Minibinder design against an Actinophytocola FAD-dependent pyridine nucleotide-disulfide oxidoreductase

The binder covered a surface of helices and strands, where nonpolar side chains lay among serines, a glutamine and charges of both signs. The target was an FAD-dependent pyridine nucleotide-disulfide oxidoreductase from Actinophytocola, possibly a single domain of it. All structures and binding effects here were computed estimates that only experiments could confirm.

Target sequence: MTTVDVEVVERLLKSEVEDPVVVLLQGQPQVIAAHEQDTEEYRGALFVASRRSLLDQLGDPRDSPPELERIAAILSDMADRLGA

Starting 93-residue minibinder: NNPNSPKSIRARKAIKIFFKILAILIKIFFKIKNSGDPKAKDYLRALKKILEALMKLVKKEEAKAPPENASKFLQVRLMISNLIFRIERELAQ

Modelled complex:
Amino acid sequence: MTTVDVEVVERLLKSEVEDPVVVLLQGQPQVIAAHEQDTEEYRGALFVASRRSLLDQLGDPRDSPPELERIAAILSDMADRLGA
Amino acid sequence: NNPNSPKSIRARKAIKIFFKILAILIKIFFKIKNSGDPKAKDYLRALKKILEALMKLVKKEEAKAPPENASKFLQVRLMISNLIFRIERELAQ
Repeated sequence: MTTVDVEVVERLLKSEVEDPVVVLLQGQPQVIAAHEQDTEEYRGALFVASRRSLLDQLGDPRDSPPELERIAAILSDMADRLGA
Repeated sequence: NNPNSPKSIRARKAIKIFFKILAILIKIFFKIKNSGDPKAKDYLRALKKILEALMKLVKKEEAKAPPENASKFLQVRLMISNLIFRIERELAQ
């Protein structure tokens, strides 16, 4: 029951789009550019986190599998709290 | 790891308060964003300053807390940073 798993965190960190963010659309995590949140395609998607915020608060975890797992758990908890 | 230690109790109380404050500030953000008010950007700048002050308080409480609370403090810091990020996007428009 991990809404945001390590694969999603890695996609967020590696994304080449502008200001990438993780959103949930109909319960499915997606990595998109921040401005795509304003489009009809992502209307109603739940904002979970931006890469900028993650790096600012945690530093870059890409070389640490245990940190990636920890971040995935934290983002999943945040998604649950925000969606409640 | 003693969940009944005074430091652990203090940390959990602080975290609960921070989540309550954040819930209110998130609601205020959306009211401002959706308001159509010509002063909306001024209100967002004020909200950003409040969030920056809150971040300093959170970091101060986190420094006093035992390690078992670290994940919840990180969650609080990430939520504050996320809201600042959203404010900055609104100010750039």

The binder's third helix made most of the contacts. Its earlier turns lay against the target's I74, M78 and Q57, its middle against the strand from F47 to S50, and its end near A34 and D38. Each round applied one or more swaps to the reference, the best design up to that point, and was compared with it.

1. Swapping L to A at position 78 and F to Y at position 85 was predicted to destabilize the complex severely. Binder L78 had rested on target Q57 and M78, while binder F85 had sat among target D19, V21, A34, F47, S50 and R52. The variant could not be placed reliably, so its contacts were unknown. Lost bulk at 78 or an awkward hydroxyl at 85 could have been responsible. The starting design remained the reference.

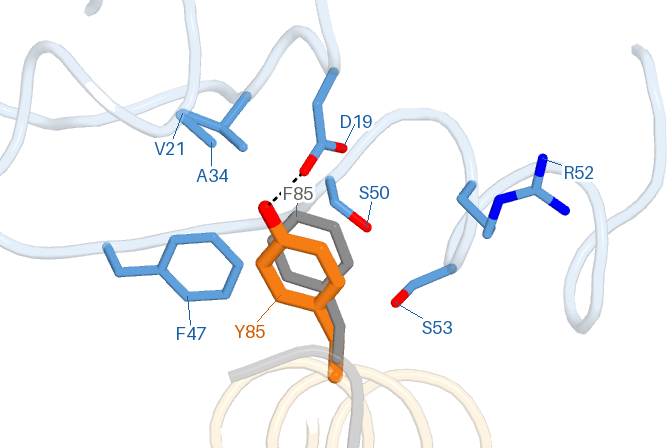
F to Y at position 85 among target V21, F47, S50 and R52, with the old side chain gray, the new one orange and target residues blue. These views use one predicted model apiece and draw its polar contacts as dashes; the text follows the consensus of the predictions, so the two can differ.

2. With Q to L at position 75, R to N at position 77 and R to N at position 89, predicted affinity was much lower. The leucine lay against target I74, D77, M78 and R81 but could not keep the glutamine's hydrogen bond to R81. The asparagines, much shorter than the arginines, gave up hydrogen bonds to target Q57 and a salt bridge to target D38. These combined polar losses probably outweighed the added packing, and the swaps were dropped.

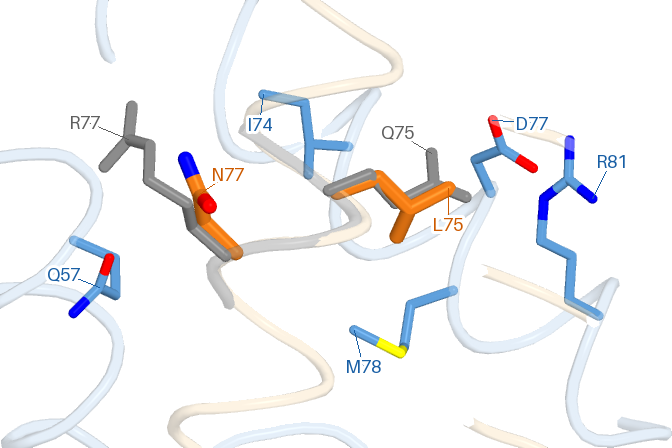
Q to L at position 75 and R to N at position 77, with target Q57, I74, M78 and R81.

3. The pair S to D at position 71 and Q to K at position 93 was expected to help. Both old residues had only grazed the target. The aspartate lay against target R70 and I74 and formed a salt bridge with R70, while the lysine paired with target D38. Binder M79 also reached target M78, although binder Q75 lost its hydrogen bond to target R81. Complementary charges at both ends of the helix plausibly explained the gain, and this design became the reference.

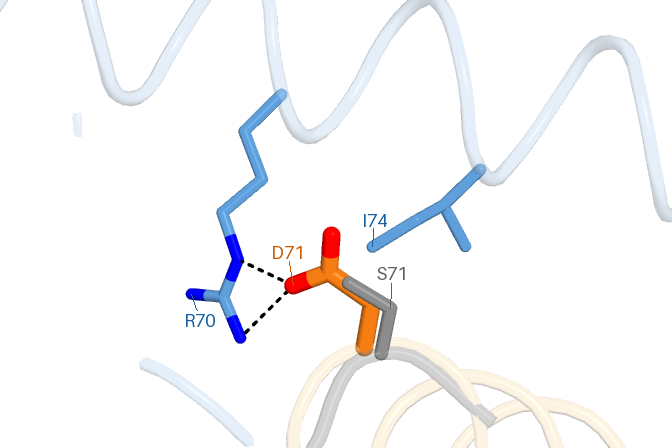
S to D at position 71, beside target R70 and I74.

4. The modelled interaction got far weaker after R to Y at position 77 and R to M at position 86. The tyrosine still touched target Q57 but lacked the arginine's hydrogen bonds to its side chain and backbone. Methionine leaned on target F47, as arginine had. The lost bonds to Q57 seemed the likelier cause, though the swaps were not tested separately. Neither was kept.

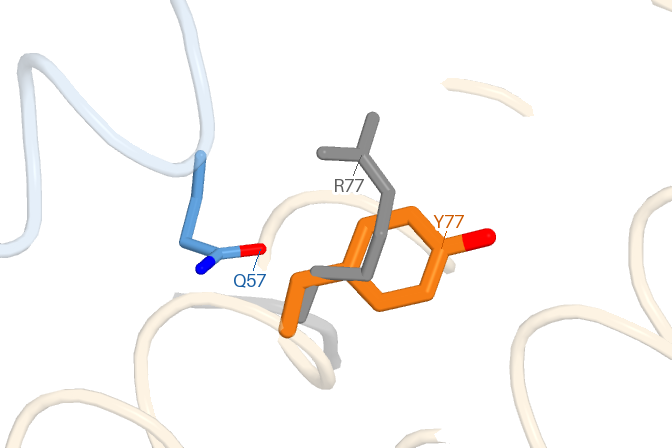
R to Y at position 77, next to target Q57.

5. Together, F to H at position 85, E to L at position 88 and R to M at position 89 were predicted to be deleterious. Histidine made hydrogen bonds to target D19 and S50 but lost the phenylalanine's packing against V21, A34 and F47. The other swaps removed salt bridges to target R52 and D38. The new hydrogen bonds apparently could not repay these losses, and the reference stood.

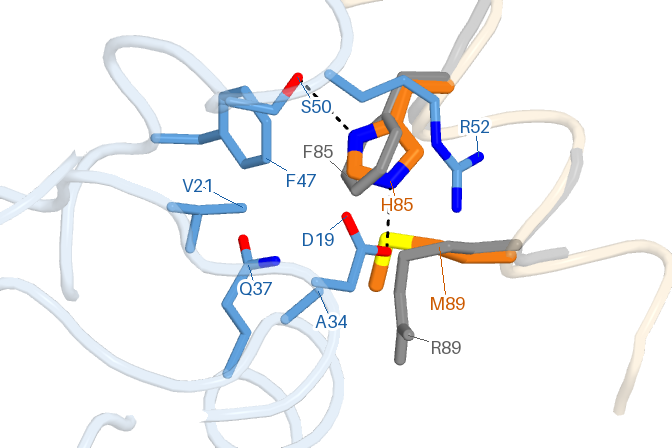
F to H at position 85 and R to M at position 89, with target D19, A34, F47, S50 and R52.

6. Changing D to V at position 71 and Q to N at position 75 was expected to hurt badly. Valine kept contact with target I74 but had no charge to offer R70. The shorter amide at 75 made a hydrogen bond to target D77 and no longer reached M78. Packing on target Q57 also thinned, suggesting a less snug fit along the helix. Both swaps were discarded.

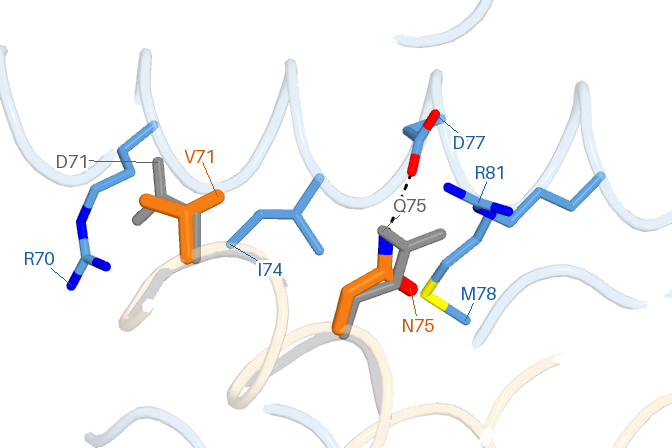
Q to N at position 75 and D to V at position 71, near target R70, I74, D77 and M78.

7. Predicted affinity was lower with F to L at position 85 and K to R at position 93. Arginine preserved the salt bridge to target D38. Leucine touched only target R52 and S53, leaving the nonpolar patch of V21, A34 and F47 that the ring had covered. This pointed to position 85 as the probable source of the loss, and the reference was unchanged.

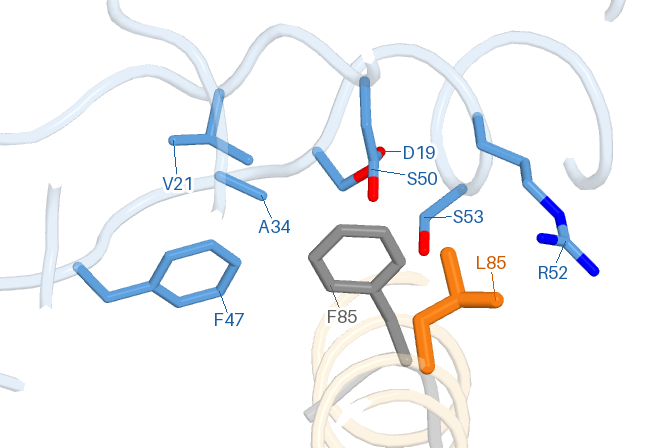
F to L at position 85, among target V21, A34, F47, R52 and S53.

8. The swaps I to T at position 17, L to I at position 57 and Q to E at position 75 were predicted to stabilize the complex. Positions 17 and 57 had no lasting contact with the target before or after. Glutamate kept the packing on target I74 and M78 and added a salt bridge to R81. It also came close to the like charge of target D77, which binder K72 now paired with, perhaps easing the repulsion. The new charge pairs were the most visible explanation, though effects of the other swaps could not be excluded. All three entered the reference.

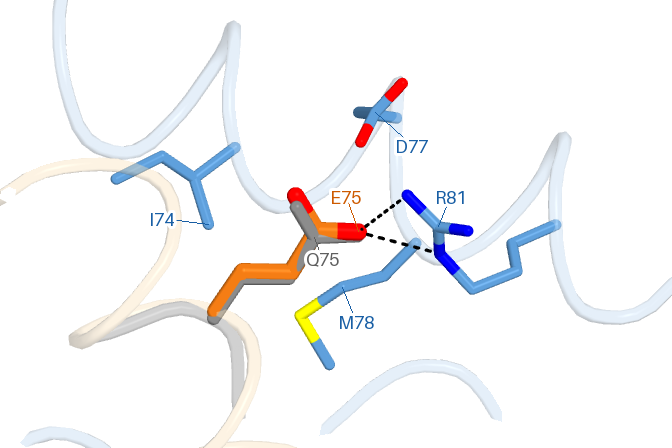
Q to E at position 75, with target I74, D77, M78 and R81.

9. Combining D to Y at position 71 with N to M at position 82 was predicted to be strongly deleterious. Tyrosine made a hydrogen bond to target E67 but forfeited the salt bridge to R70. Methionine packed broadly, yet lost the asparagine's hydrogen bonds to target S53 and the backbone of V48 and S50. Covering those polar groups without bonding to them was probably costly. The pair was not carried forward.

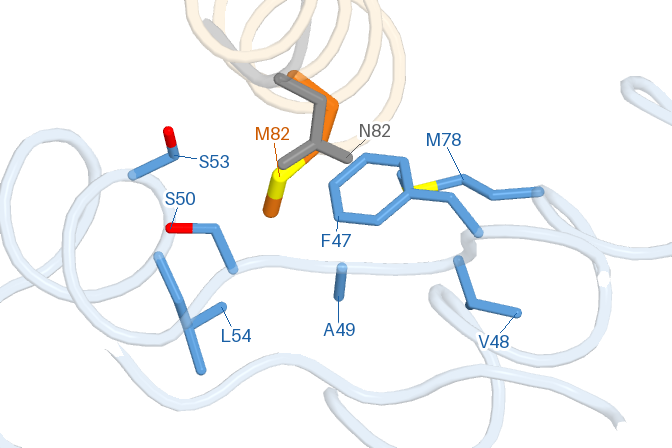
N to M at position 82, against target F47, V48, A49, S50 and S53.

10. After L to V at position 78 and R to G at position 89, the modelled interaction got weaker. Valine still met target Q57 and M78 and also touched L54. Glycine lost the arginine's salt bridge to target D38 and its packing and backbone hydrogen bond at A34. Both new residues also tend to suit helices less well, which may have contributed. The reference stayed as it was.

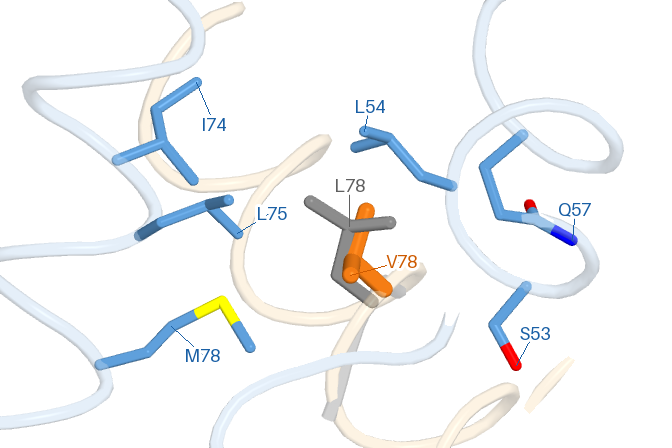
L to V at position 78, near target L54, Q57 and M78.

11. On its own, F to M at position 19 was expected to hurt. Both side chains lay against target R81 from the binder's first helix, so the contacts did not explain the difference. An aromatic face may have suited the arginine better. Phenylalanine was retained.

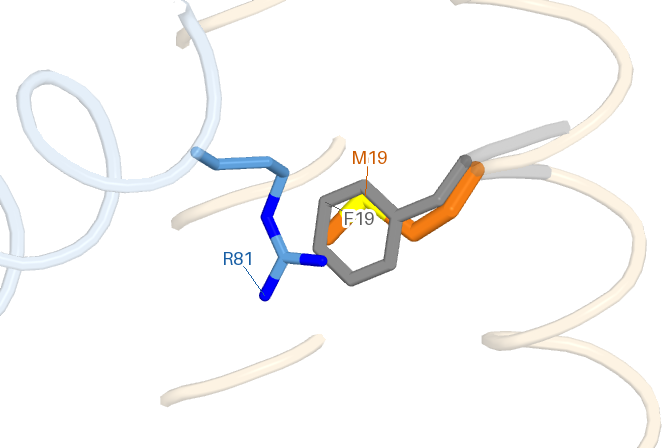
F to M at position 19, beside target R81.

12. Predicted affinity was higher with N to D at position 82. Aspartate kept the packing on target F47 and A49 and the hydrogen bonds to S53 and the S50 backbone. It traded the bond to the V48 backbone for one to the S50 side chain, and binder L78 gained contact with target S53. A compact carboxylate seemed well suited to accepting hydrogen bonds from these serines. This design became the reference.

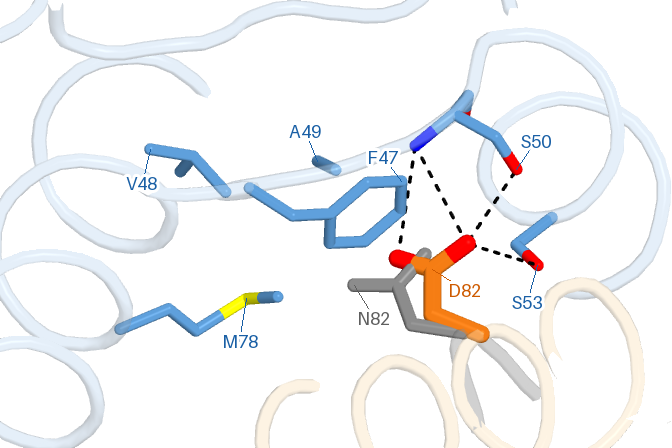
N to D at position 82, with target F47, A49, S50 and S53.

13. The swaps E to Q at position 75 and D to N at position 82 were predicted to destabilize the complex greatly. Returning to the amides removed the salt bridge to target R81 and the hydrogen bond to the side chain of target S50. Because the side chains barely changed in size, the result suggested that charge and hydrogen bonding made the difference. Both acids were kept.

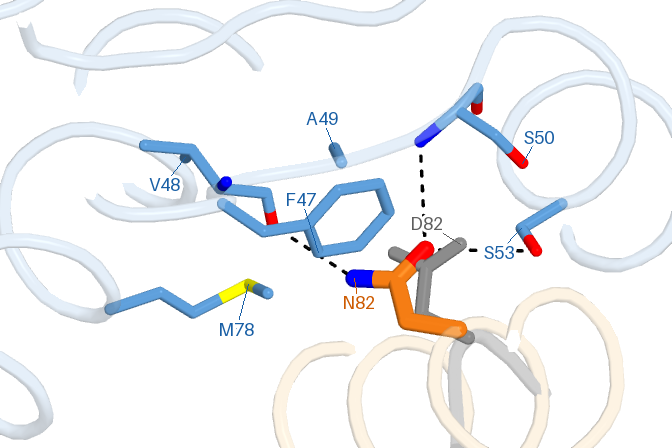
D to N at position 82, with target V48, S50 and S53.

14. The modelled interaction got weaker with D to Q at position 82. Glutamine bonded to the backbone of target V48 and S50 but to neither serine side chain. Binder L78 and S81 also lost packing on target S53, as though the longer side chain disturbed the local fit. Aspartate stayed.

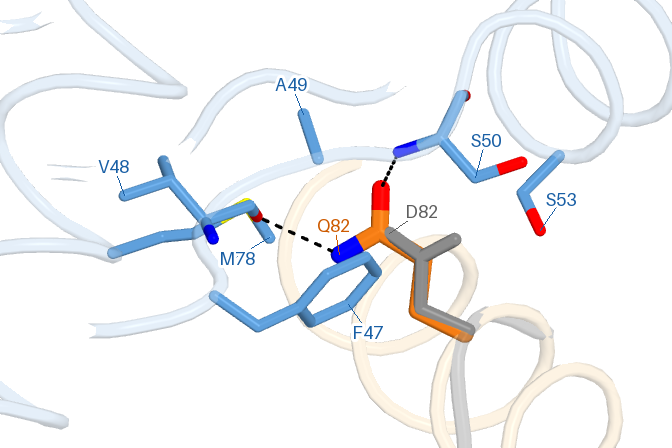
D to Q at position 82, near target V48, A49, S50 and S53.

15. Swapping I to R at position 26 was predicted to be roughly neutral. Isoleucine had only brushed target L82, whereas arginine lay against it. This peripheral contact came without a charge partner and apparently added little, so the reference kept isoleucine.

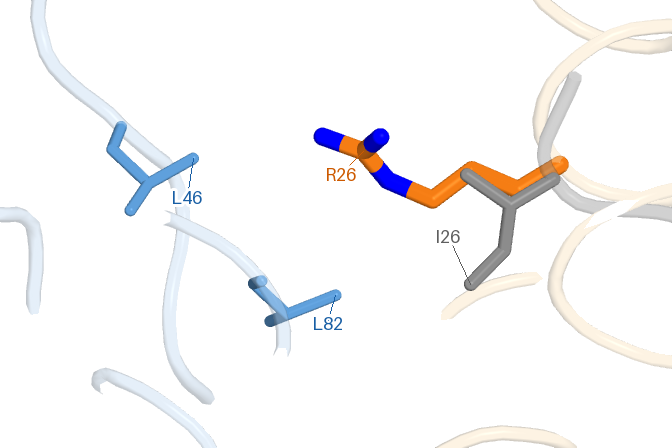
I to R at position 26, near target L46 and L82.

16. With L to V at position 78 and R to K at position 86, predicted affinity was lower. Valine kept contact with target L54, Q57 and M78 but not S53, while lysine rested on target F47 much as arginine had. Binder M79 lost contact with target M78, and binder F85 with target V21. Looser packing around the smaller valine was a plausible cause, though lysine could have shared the blame. Neither swap was adopted.

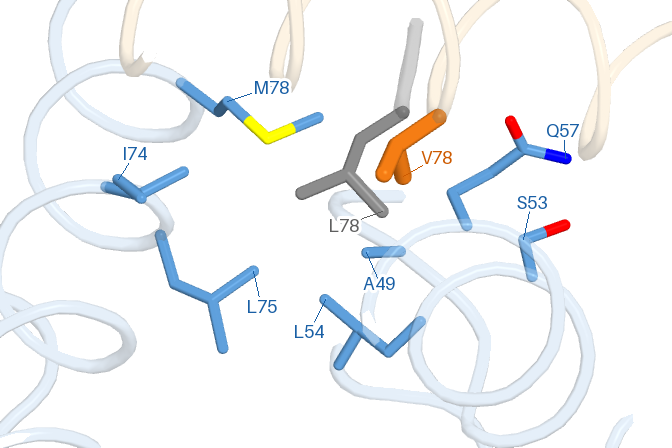
L to V at position 78, among target S53, L54, Q57 and M78.

The best design came from round 12. It carried T17, I57, D71, E75, D82 and K93, and had a confidently modelled interface and much higher predicted affinity than the start.

Final sequence: NNPNSPKSIRARKAIKTFFKILAILIKIFFKIKNSGDPKAKDYLRALKKILEALMKIVKKEEAKAPPENADKFLEVRLMISDLIFRIERELAK

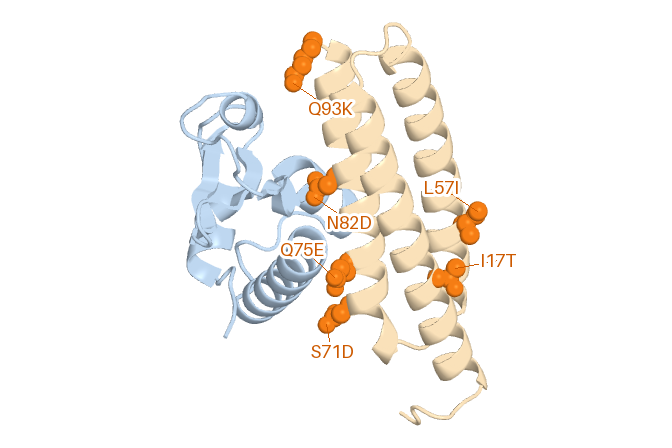
The final complex, with the target pale blue, the binder pale orange and side chains that differ from the start as orange spheres.

The predictions favored a helix with a well-packed middle and complementary charges toward its ends. In the middle, they favored leucine at binder position 78 against target L54, Q57 and M78, and phenylalanine at 85 over target V21, A34 and F47. Between these, position 82 did best with a short hydrogen-bond acceptor, aspartate, facing target S50 and S53. That preference and the one for phenylalanine over methionine at 19 were supported by single swaps, while the others were inferred from combinations.

Around this core, the favored design placed acids at binder positions 71 and 75, opposite target R70 and R81, and at 88, opposite target R52. It used arginine at 77 to hydrogen-bond with target Q57, and basic residues at 89 and 93 to pair with target D38. The predictions argued against shrinking 78, replacing the phenylalanine at 85, lengthening 82, or giving up salt bridges and hydrogen bonds for nonpolar contact alone.